# Side-chain preferences at an antibody interface with a bacterial ABM domain

The target is a bacterial ABM domain-containing protein. The site considered here is a largely helical surface, bordered by a strand and a loop, and the binder is an antibody Fv made of VH and VL chains. All structures and effects on binding described below are computational predictions, not measurements.

Target sequence: MIIVIVKAKIKNNKHEELRKIANILQYEYAVNENGCEQYESFIDGDTFITIERWSSQESLDLHLEAEHLKVYVPKLRECVVDETFDVQFIKSDDVSFVKI

Starting Fv: VH: DVQLQESGPSLVKPSQTLSLTCSVTGDSVLSGFWSWIRKFPGNRLEYMGYVIFTGRARYNPSLKSRISITRDTSKNQYYLDLNSVTTEDTATYYCANTIRGYWGQGTLVTVSA VL: DIVLTQSPATLSVTPGNSVSLSCRASQSVDIFLHWYQQKSHESPRLLIKFATELASGIPSRFSGSGSGTDFTLSINSVETEDFGMYFCQQDYGTRWTFGGGTKLEIK

Predicted starting complex, target first:
């Protein structure tokens, strides 16, 4: 299981456009991708964050090669400072859920 | 600005392995598709393959038994190895990120005894 | 594999006239068809991305149309700097290919 955390700083006046693109990726594409167990994006002030969970390295690699990423990732880069994302990859054996 | 620069030998003997390096500055090989393309005499272009930062590579079927594309994310470089070359592999070799429209200047590799 | 067939192989034109270059795919590539120009001794230059989008810094006399299998690059009022090779390229899926090219030359 691969957990991916993406962070970026949003350019001035790009929050609305970034939210639109991020919503397309989350609600129109990720919900239908094989092996996508979680895909959620957030904006906190000028910080863009995506939290992802993929069932396998194969499912993550297929996601990274997906047609919609060829279209939308370049558009997302244009909304962030230096066209740069900070990405963290975490390999994990399991995940559990509890309500507190 | 993004720059790609090919480096490696300009002359390789038949049956040897052609090895090239692409050095990337101004962007990271951590995202996107990092490709090798070659131009033959007569102006024909061939897409040889690409690698993504996870090490996943995809190759032109005509080359798949001879080709390897790899990357070193710590050096911000990616590589071409083409085994068992013949004179038909004589071409100008380019490293590129075609989705973003970035190309190296190209390097002529001649395969000759 | 997806074969891209470009026509004509060579196109002779007088500067100032307009031309259209064809690229036909053996199966659908949706919008994932791009156009490049390559002049002698230069690297390929991206002209059109995703069939219709003009790349940054490219003159507006270039335009692209089509989707699926049939694509056209149009050059309105050809200039002397436009002579050279033109290639279509598809990046649909994981097996990416170039067309055979069209040579644009002075008539």
């Amino acid at each position: 299981m691969i957990i991916v955390i993406v962070k970026a700083k949003i350019k001035n006046n790009k929050h609305e456009e970034l939210r639109k693109i991020a919503n397309i990726l989350q609600y129109e594409y990720a919900v239908n991708e094989n092996g996508c167990e979680q895909y959620e994006s957030f904006i906190d002030g000028d910080t863009f964050i995506t939290i992802e969970r993929w069932s396998s390295q194969e499912s993550l690699d297929l996601h990274l090669e997906a047609e919609h990423l060829k279209v939308y990732v370049p558009k997302l880069r244009e909304c962030v400072v230096d066209e740069t994302f900070d990405v963290q990859f975490i390999k994990s054996d399991d995940v559990s859920f509890v309500k507190i | 600005d993004v720059q790609l620069q090919e480096s490696g030998p300009s002359l390789v003997k038949p049956s040897q392995t052609l090895s090239l390096t692409c050095s990337v500055t101004g962007d990271s090989v951590l995202s996107g598709f990092w490709s090798w393309i070659r131009k033959f005499p007569g102006n024909r272009l061939e897409y040889m393959g690409y690698v993504i930062f996870t090490g996943r590579a995809r190759y032109n079927p005509s080359l798949k038994s001879r080709i390897s594309i790899t990357r070193d994310t710590s050096k911000n470089q990616y590589y071409l190895d083409l085994n068992s070359v013949t004179t038909e592999d004589t071409a100008t070799y380019y490293c590129a990120n075609t989705i973003r429209g970035y190309w190296g200047q190209g390097t002529l590799v001649t395969v000759s005894a | 594999d997806i074969v891209l067939t470009q026509s004509p192989a060579t196109l002779s034109v007088t500067p100032g006239n307009s031309v259209s270059l064809s690229c036909r795919a053996s199966q659908s590539v949706d919008i994932f068809l791009h156009w490049y120009q390559q002049k002698s001794h230069e690297s390929p230059r991206l002209l059109i991305k995703f069939a219709t989008e003009l790349a940054s810094g490219i003159p507006s006399r270039f335009s692209g149309s089509g989707s699926g299998t049939d694509f056209t690059l149009s050059i309105n009022s050809v200039e002397t700097e436009d002579f050279g090779m033109y290639f279509c390229q598809q990046d649909y899926g994981t097996r990416w290919t170039f067309g055979g090219g069209t040579k644009l030359e002075i008539k």

Numbering is sequential along each chain and follows no antibody convention. The helical part of the site runs from target Q57 to R77, with acidic residues (E58, D61, E65, E67) followed by basic ones (K70, K75, R77) and nonpolar L64, V71 and P74 among them. The loop contributes E83 and the strand F89. Each mutant is compared with its parent, the best design at that point.

## The VL loops and the acidic patch

The first mutant changes D to S at position 91 of VL, and predicted affinity rises. This CDR-L3 residue makes a backbone hydrogen bond to target K70 before and after, so the bond does not require the carboxylate. Elsewhere, VH R56 gains packing against target E65. A small neutral side chain may be easier to accommodate here than a charge, although the contacts do not establish this. The mutant becomes the parent.

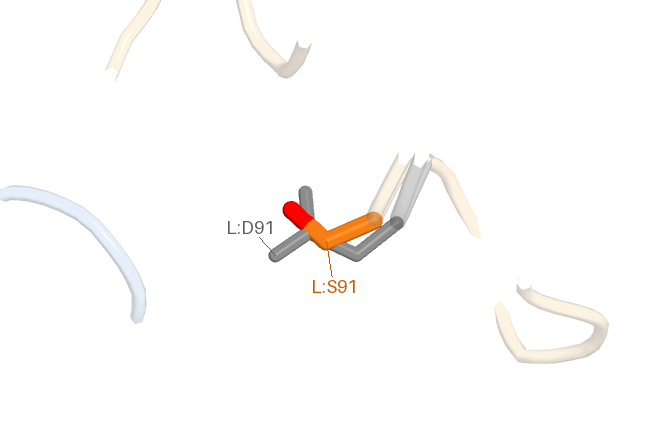
D to S at VL position 91, with the old side chain gray and the new one orange; target residues, blue in the close-ups, are too distant to appear here. Only one of the repeated predictions is pictured each time, with dashes for its possible hydrogen bonds; the text counts only contacts that most of the models share.

Combining R to N at position 56 of VH with Y to W at position 92 of VL makes predicted affinity fall sharply. In the parent, VH R56 in CDR-H2 forms salt bridges with target E58, D61 and E65, whereas the short, neutral asparagine holds no lasting contact. The Fv sits differently, and VL W92 lies against target N34 where the tyrosine lay against E67. Loss of charge pairing is a plausible cause, but the two substitutions cannot be separated.

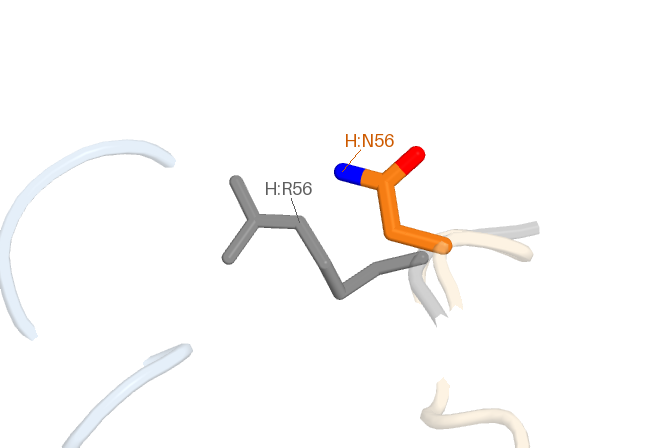
R to N at VH position 56, with the old binder overlaid on the new pose and no target residue near enough to draw.

With E to S at position 53 of VL, predicted affinity also falls steeply. The CDR-L2 glutamate forms a salt bridge with target K75, and the serine mutant cannot be placed reliably on the target. Serine has neither the charge nor the reach of glutamate. Because it is the only substitution, the result suggests that this bridge helps to hold the Fv in position.

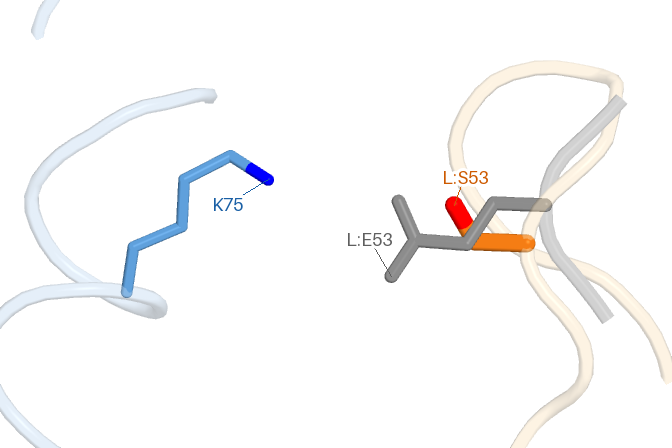
E to S at VL position 53, beside target K75.

## The hydrophobic patch and the surroundings of K70 and R77

Two VH substitutions, F to L at position 53 and A to T at position 57, together raise predicted affinity. Leucine covers target L64 and F89 as phenylalanine did, while position 57 has no persistent target contact in either form. New packing appears between VH T54 and target L64, and from VH I52 and VL T94 to target E65, although VH R56 stops packing against E65. The smaller leucine may let its neighbours settle closer, but an indirect effect of the threonine is also possible. Both substitutions are carried forward.

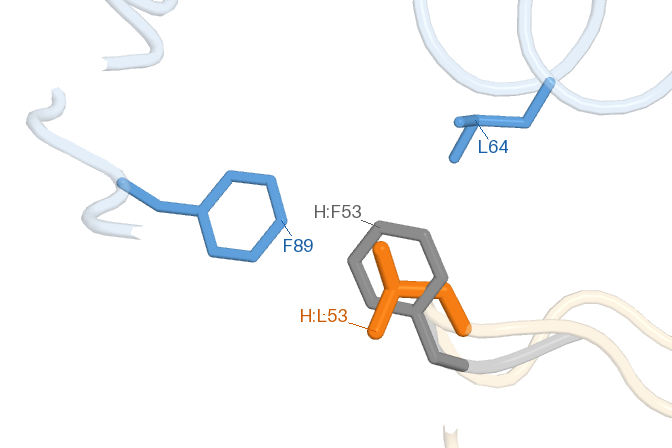
F to L at VH position 53, with target L64 and F89.

Changing W to F at position 96 of VL leaves predicted affinity essentially unchanged. Either ring rests against target K70, which suggests that the smaller aromatic is enough to cover the lysine. VH I52 and R58 lose their packing with target E65, and VH L53 with target L64, at no evident net cost. The parent keeps its tryptophan.

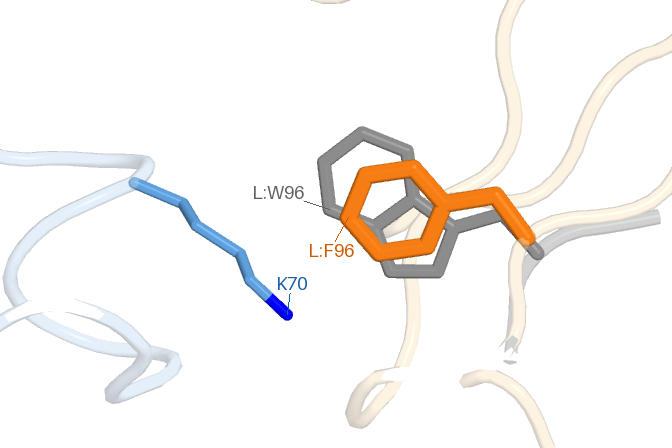
W to F at VL position 96, next to target K70.

The next mutant carries S to N at position 31 and R to Y at position 100, both in VH, and its predicted affinity rises. VH R100 in CDR-H3 formed a salt bridge with target E83 but also brought a positive charge close to target R77. Tyrosine gives up that bridge, packs against target P74 and R77, and hydrogen bonds to R77. VH N31 meanwhile replaces the serine's hydrogen bond to R77 with packing. Relief of repulsion and the added ring surface probably contribute, though neither substitution is tested alone. Both enter the parent.

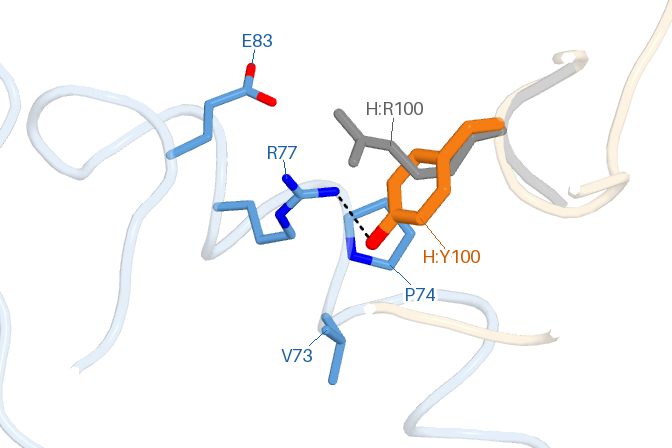
R to Y at VH position 100, among target V73, P74, R77 and E83.

After D to E at position 30 of VL, predicted affinity holds about level. Neither acid engages the target steadily from this CDR-L1 position, so an extra methylene has little to act on. VH T54 picks up packing with target L60 without apparent benefit, and the substitution is not retained.

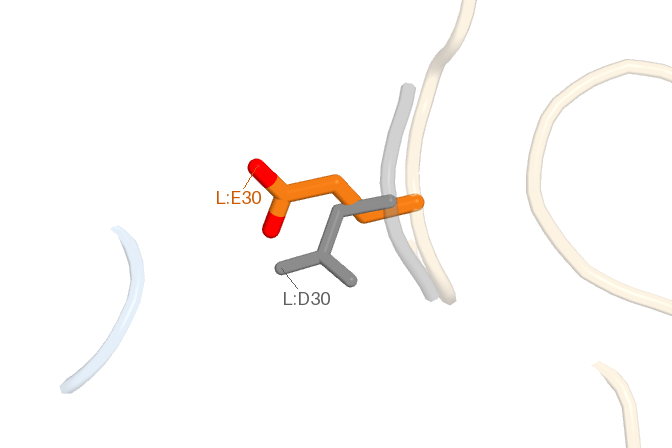
D to E at VL position 30, with no target residue within drawing range.

## The VH loops around E65

When R to N at position 56 is paired with R to Y at position 58, both in VH, predicted affinity falls far below the parent's. VH R56 bridged to target E58, D61 and E65, and VH R58 both packed against E65 and paired with its charge. The mutant has no dependable binding arrangement. Asparagine and tyrosine can donate hydrogen bonds, but these seem a poor replacement for positive charge opposite clustered carboxylates.

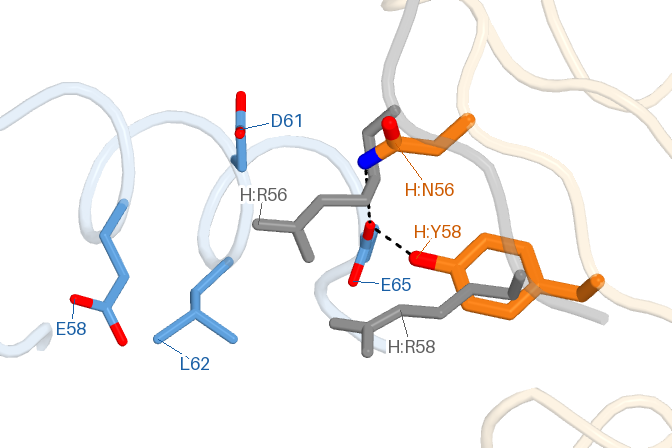
R to N at VH position 56 and R to Y at VH position 58, facing target E58, D61, L62 and E65.

In CDR-H1 of VH, D to E at position 27 together with F to D at position 33 produces a large fall in predicted affinity. VH E27 preserves the salt bridge with target R77, but VH D33 loses the ring's packing against target E65 and K70. The bridge from VH R56 to E65 also goes, as does the contact of VH T54 with target L64, while VH I52 gains one with target D61. Position 33 is the likelier cause, since an acid replaces a nonpolar surface beside a target glutamate.

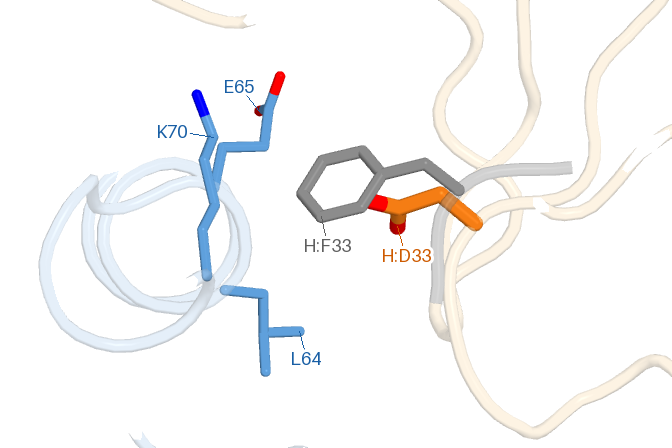
F to D at VH position 33, with target L64, E65 and K70.

A mutant with R to D at position 56 and Y to E at position 100 of VH shows a steep fall in predicted affinity. The parent residues bridge to the acidic patch and cover target P74 and R77, respectively; for the mutant, no reliable complex emerges. Aspartate would be expected to repel target E58, D61 and E65. Glutamate could in principle pair with R77, but any such benefit fails to rescue this combination.

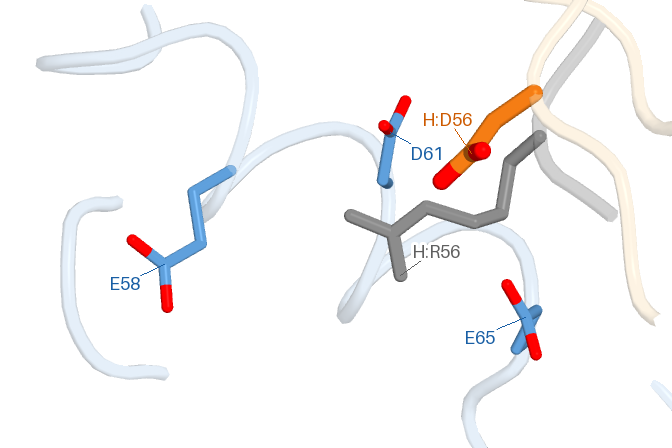
R to D at VH position 56, opposite target E58, D61 and E65.

## CDR-H2 over L64 and F89

The single substitution L to Y at position 53 of VH lowers predicted affinity. Tyrosine still reaches target L64 and F89, but neighbouring VH T54 loses its packing against both, and VH I52 no longer packs with target E65. The larger ring appears to keep its own contacts at the expense of the rest of the loop. This agrees with the closer packing seen when leucine replaced phenylalanine.

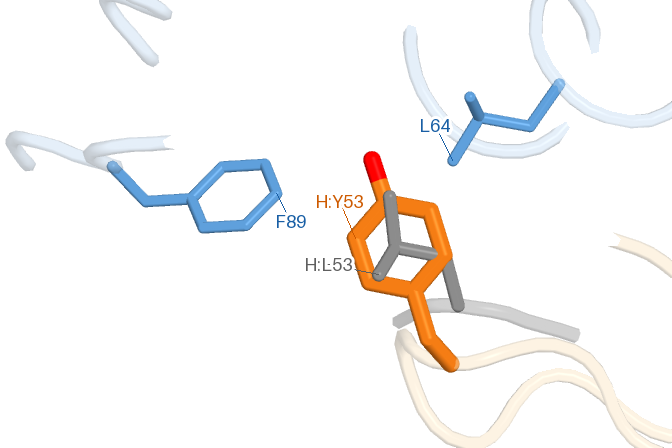
L to Y at VH position 53, against target L64 and F89.

For T to K at position 54 of VH combined with Y to R at position 92 of VL, the fall in predicted affinity is large. VH T54 hydrogen bonded to target D61 and packed with L64 and F89; lysine keeps only the F89 contact and forms no salt bridge despite the nearby acid. VL R92 merely grazes target E67 and K70, where tyrosine lay against E67. Packing of VH I52 with target L64 and of VL T94 with target E65 is lost too. Positive charge near this acidic surface apparently needs a suitable geometry to be useful.

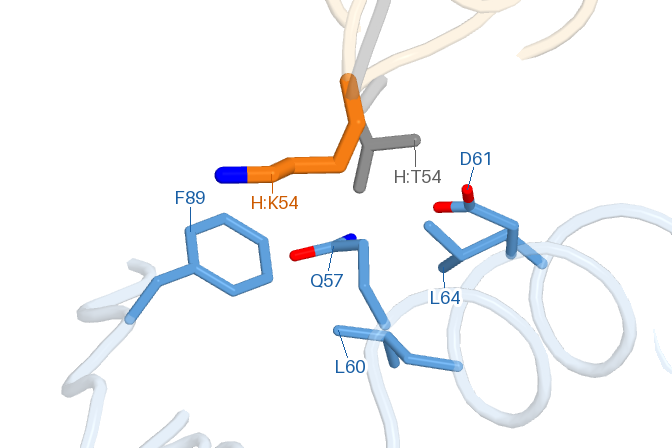
T to K at VH position 54, with target Q57, L60, D61, L64 and F89.

Introducing L to R at position 53 and Y to F at position 100 of VH sends predicted affinity sharply down. The mutant's placement is too uncertain to assign contacts. Arginine would put a charge on target L64 and F89, where leucine offered a nonpolar match, and phenylalanine lacks the hydroxyl that may supply the hydrogen bond to target R77. Either could contribute.

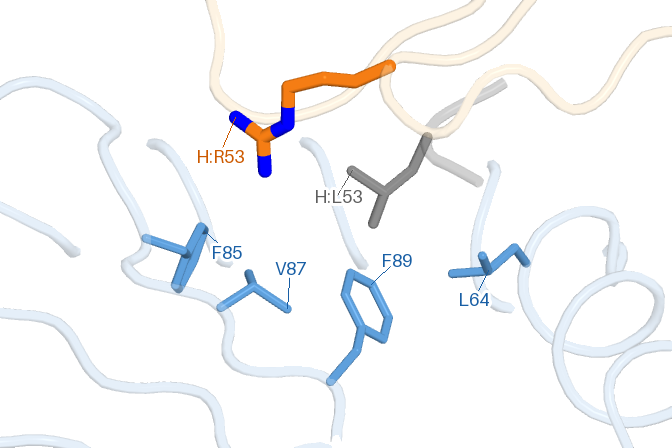
L to R at VH position 53, with the mutant overlaid on the parent's pose near target L64, F85, V87 and F89.

## CDR-H3 and VL along K70 to R77

Restoring two starting residues in VH, L to F at position 53 and Y to R at position 100, causes predicted affinity to fall markedly. Phenylalanine still contacts target L64 and F89. Arginine regains the bridge to target E83, but abandons the packing with P74 and R77 and again sits near the charge of R77. VH N31 gains a hydrogen bond to R77, whereas VH D27 loses its bridge to that residue, VH T54 its hydrogen bond to target D61, and VH I52 its packing with target E65. The E83 bridge seems insufficient compensation.

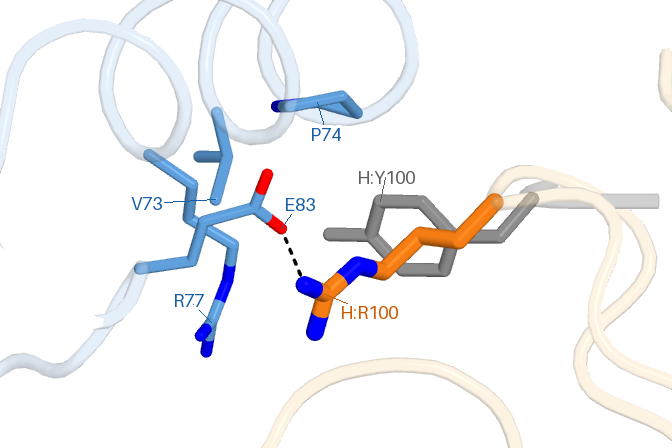
Y to R at VH position 100, with target V73, P74, R77 and E83.

With I to R at position 99 of VH and Y to D at position 92 of VL, predicted affinity falls a long way. VH I99 packed against target K70 and VL Y92 against target E67, and the mutant yields no trustworthy pose. Each substitution would confront a target residue with a like charge, so repulsion and lost packing are both reasonable explanations.

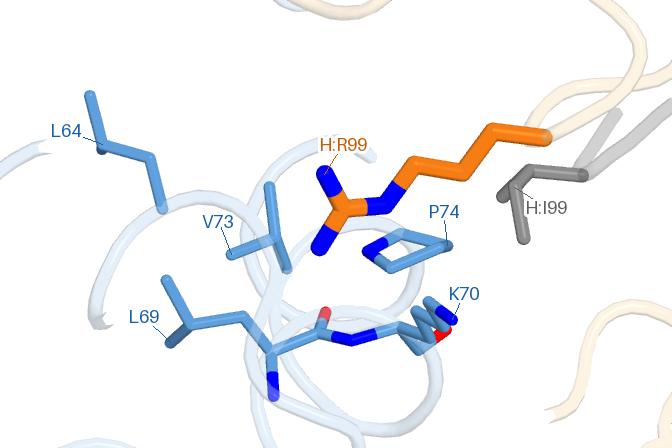
I to R at VH position 99, near target L64, L69, K70, V73 and P74.

Pairing L to I at position 53 with Y to R at position 100 in VH also greatly lowers predicted affinity. Isoleucine, which branches closer to the backbone, retains target F89 but not L64. VH T54 likewise loses L64, and VH I52 loses target E65. VH R100 once more bridges to target E83 while lying close to R77. Its presence in two poorly performing mutants implicates the arginine, although position 53 changes in both.

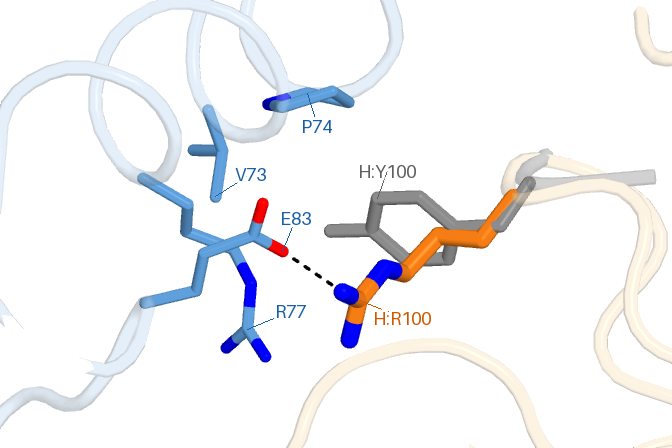
Y to R at VH position 100, shown alongside target V73, P74, R77 and E83.

In VL, I to R at position 31 with F to W at position 50 makes predicted affinity fall. Position 31 only brushes target V71 with either side chain. VL F50 packed against target K70 and V71, but tryptophan keeps only V71, and VL F32 also loses its contact with K70. The bulkier ring may disturb the aromatic cover over this lysine, though an effect of the arginine cannot be excluded.

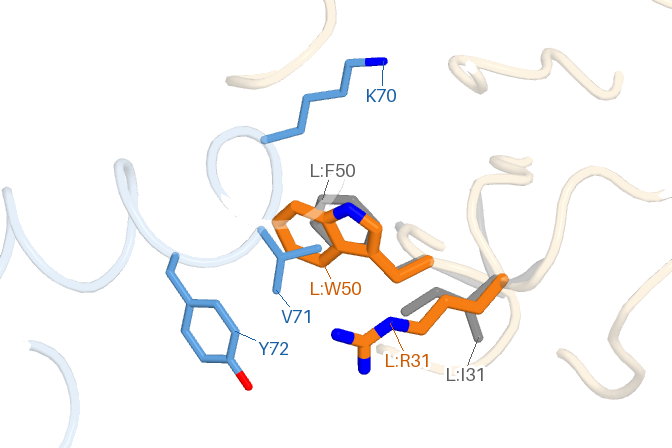
F to W at VL position 50 and I to R at VL position 31, with target K70, V71 and Y72.

## The interface as a whole

The best design carries D to S at position 91 of VL and, in VH, S to N at position 31, F to L at position 53, A to T at position 57 and R to Y at position 100. Its predicted affinity is far above that of the starting Fv, and its interface is modelled with confidence.

Final Fv: VH: DVQLQESGPSLVKPSQTLSLTCSVTGDSVLNGFWSWIRKFPGNRLEYMGYVILTGRTRYNPSLKSRISITRDTSKNQYYLDLNSVTTEDTATYYCANTIYGYWGQGTLVTVSA VL: DIVLTQSPATLSVTPGNSVSLSCRASQSVDIFLHWYQQKSHESPRLLIKFATELASGIPSRFSGSGSGTDFTLSINSVETEDFGMYFCQQSYGTRWTFGGGTKLEIK

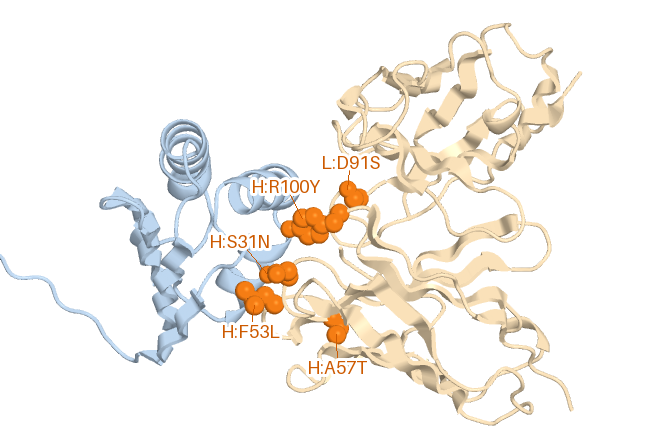
The whole final complex, with the target pale blue, the binder pale orange and side chains that differ from the start as orange spheres.

The predictions favor charges placed opposite specific partners: arginines at VH 56 and 58 facing the target's E58, D61 and E65 patch, glutamate at VL 53 facing K75, and an acid at VH 27 facing R77. Over target L64 and F89 they favor leucine at VH 53, beside a threonine at VH 54 that also hydrogen bonds to D61. Target K70 is best surrounded by nonpolar side chains, namely VH F33 and I99 and VL F32, F50 and either W or F at 96, with serine preferred to aspartate at VL 91. Tyrosines suit VH 100, against target P74 and R77, and VL 92, against target E67.

The predictions disfavor neutralizing or reversing the charges that face the acidic patch, removing the acid opposite K75, and placing arginine beside target R77. They also weigh against charged replacements at packing positions and against larger rings at VH 53 or VL 50. These preferences are firmest at VL 53, VL 91 and VH 53, where single substitutions change predicted affinity; most of the others are inferred from paired substitutions and modelled contacts.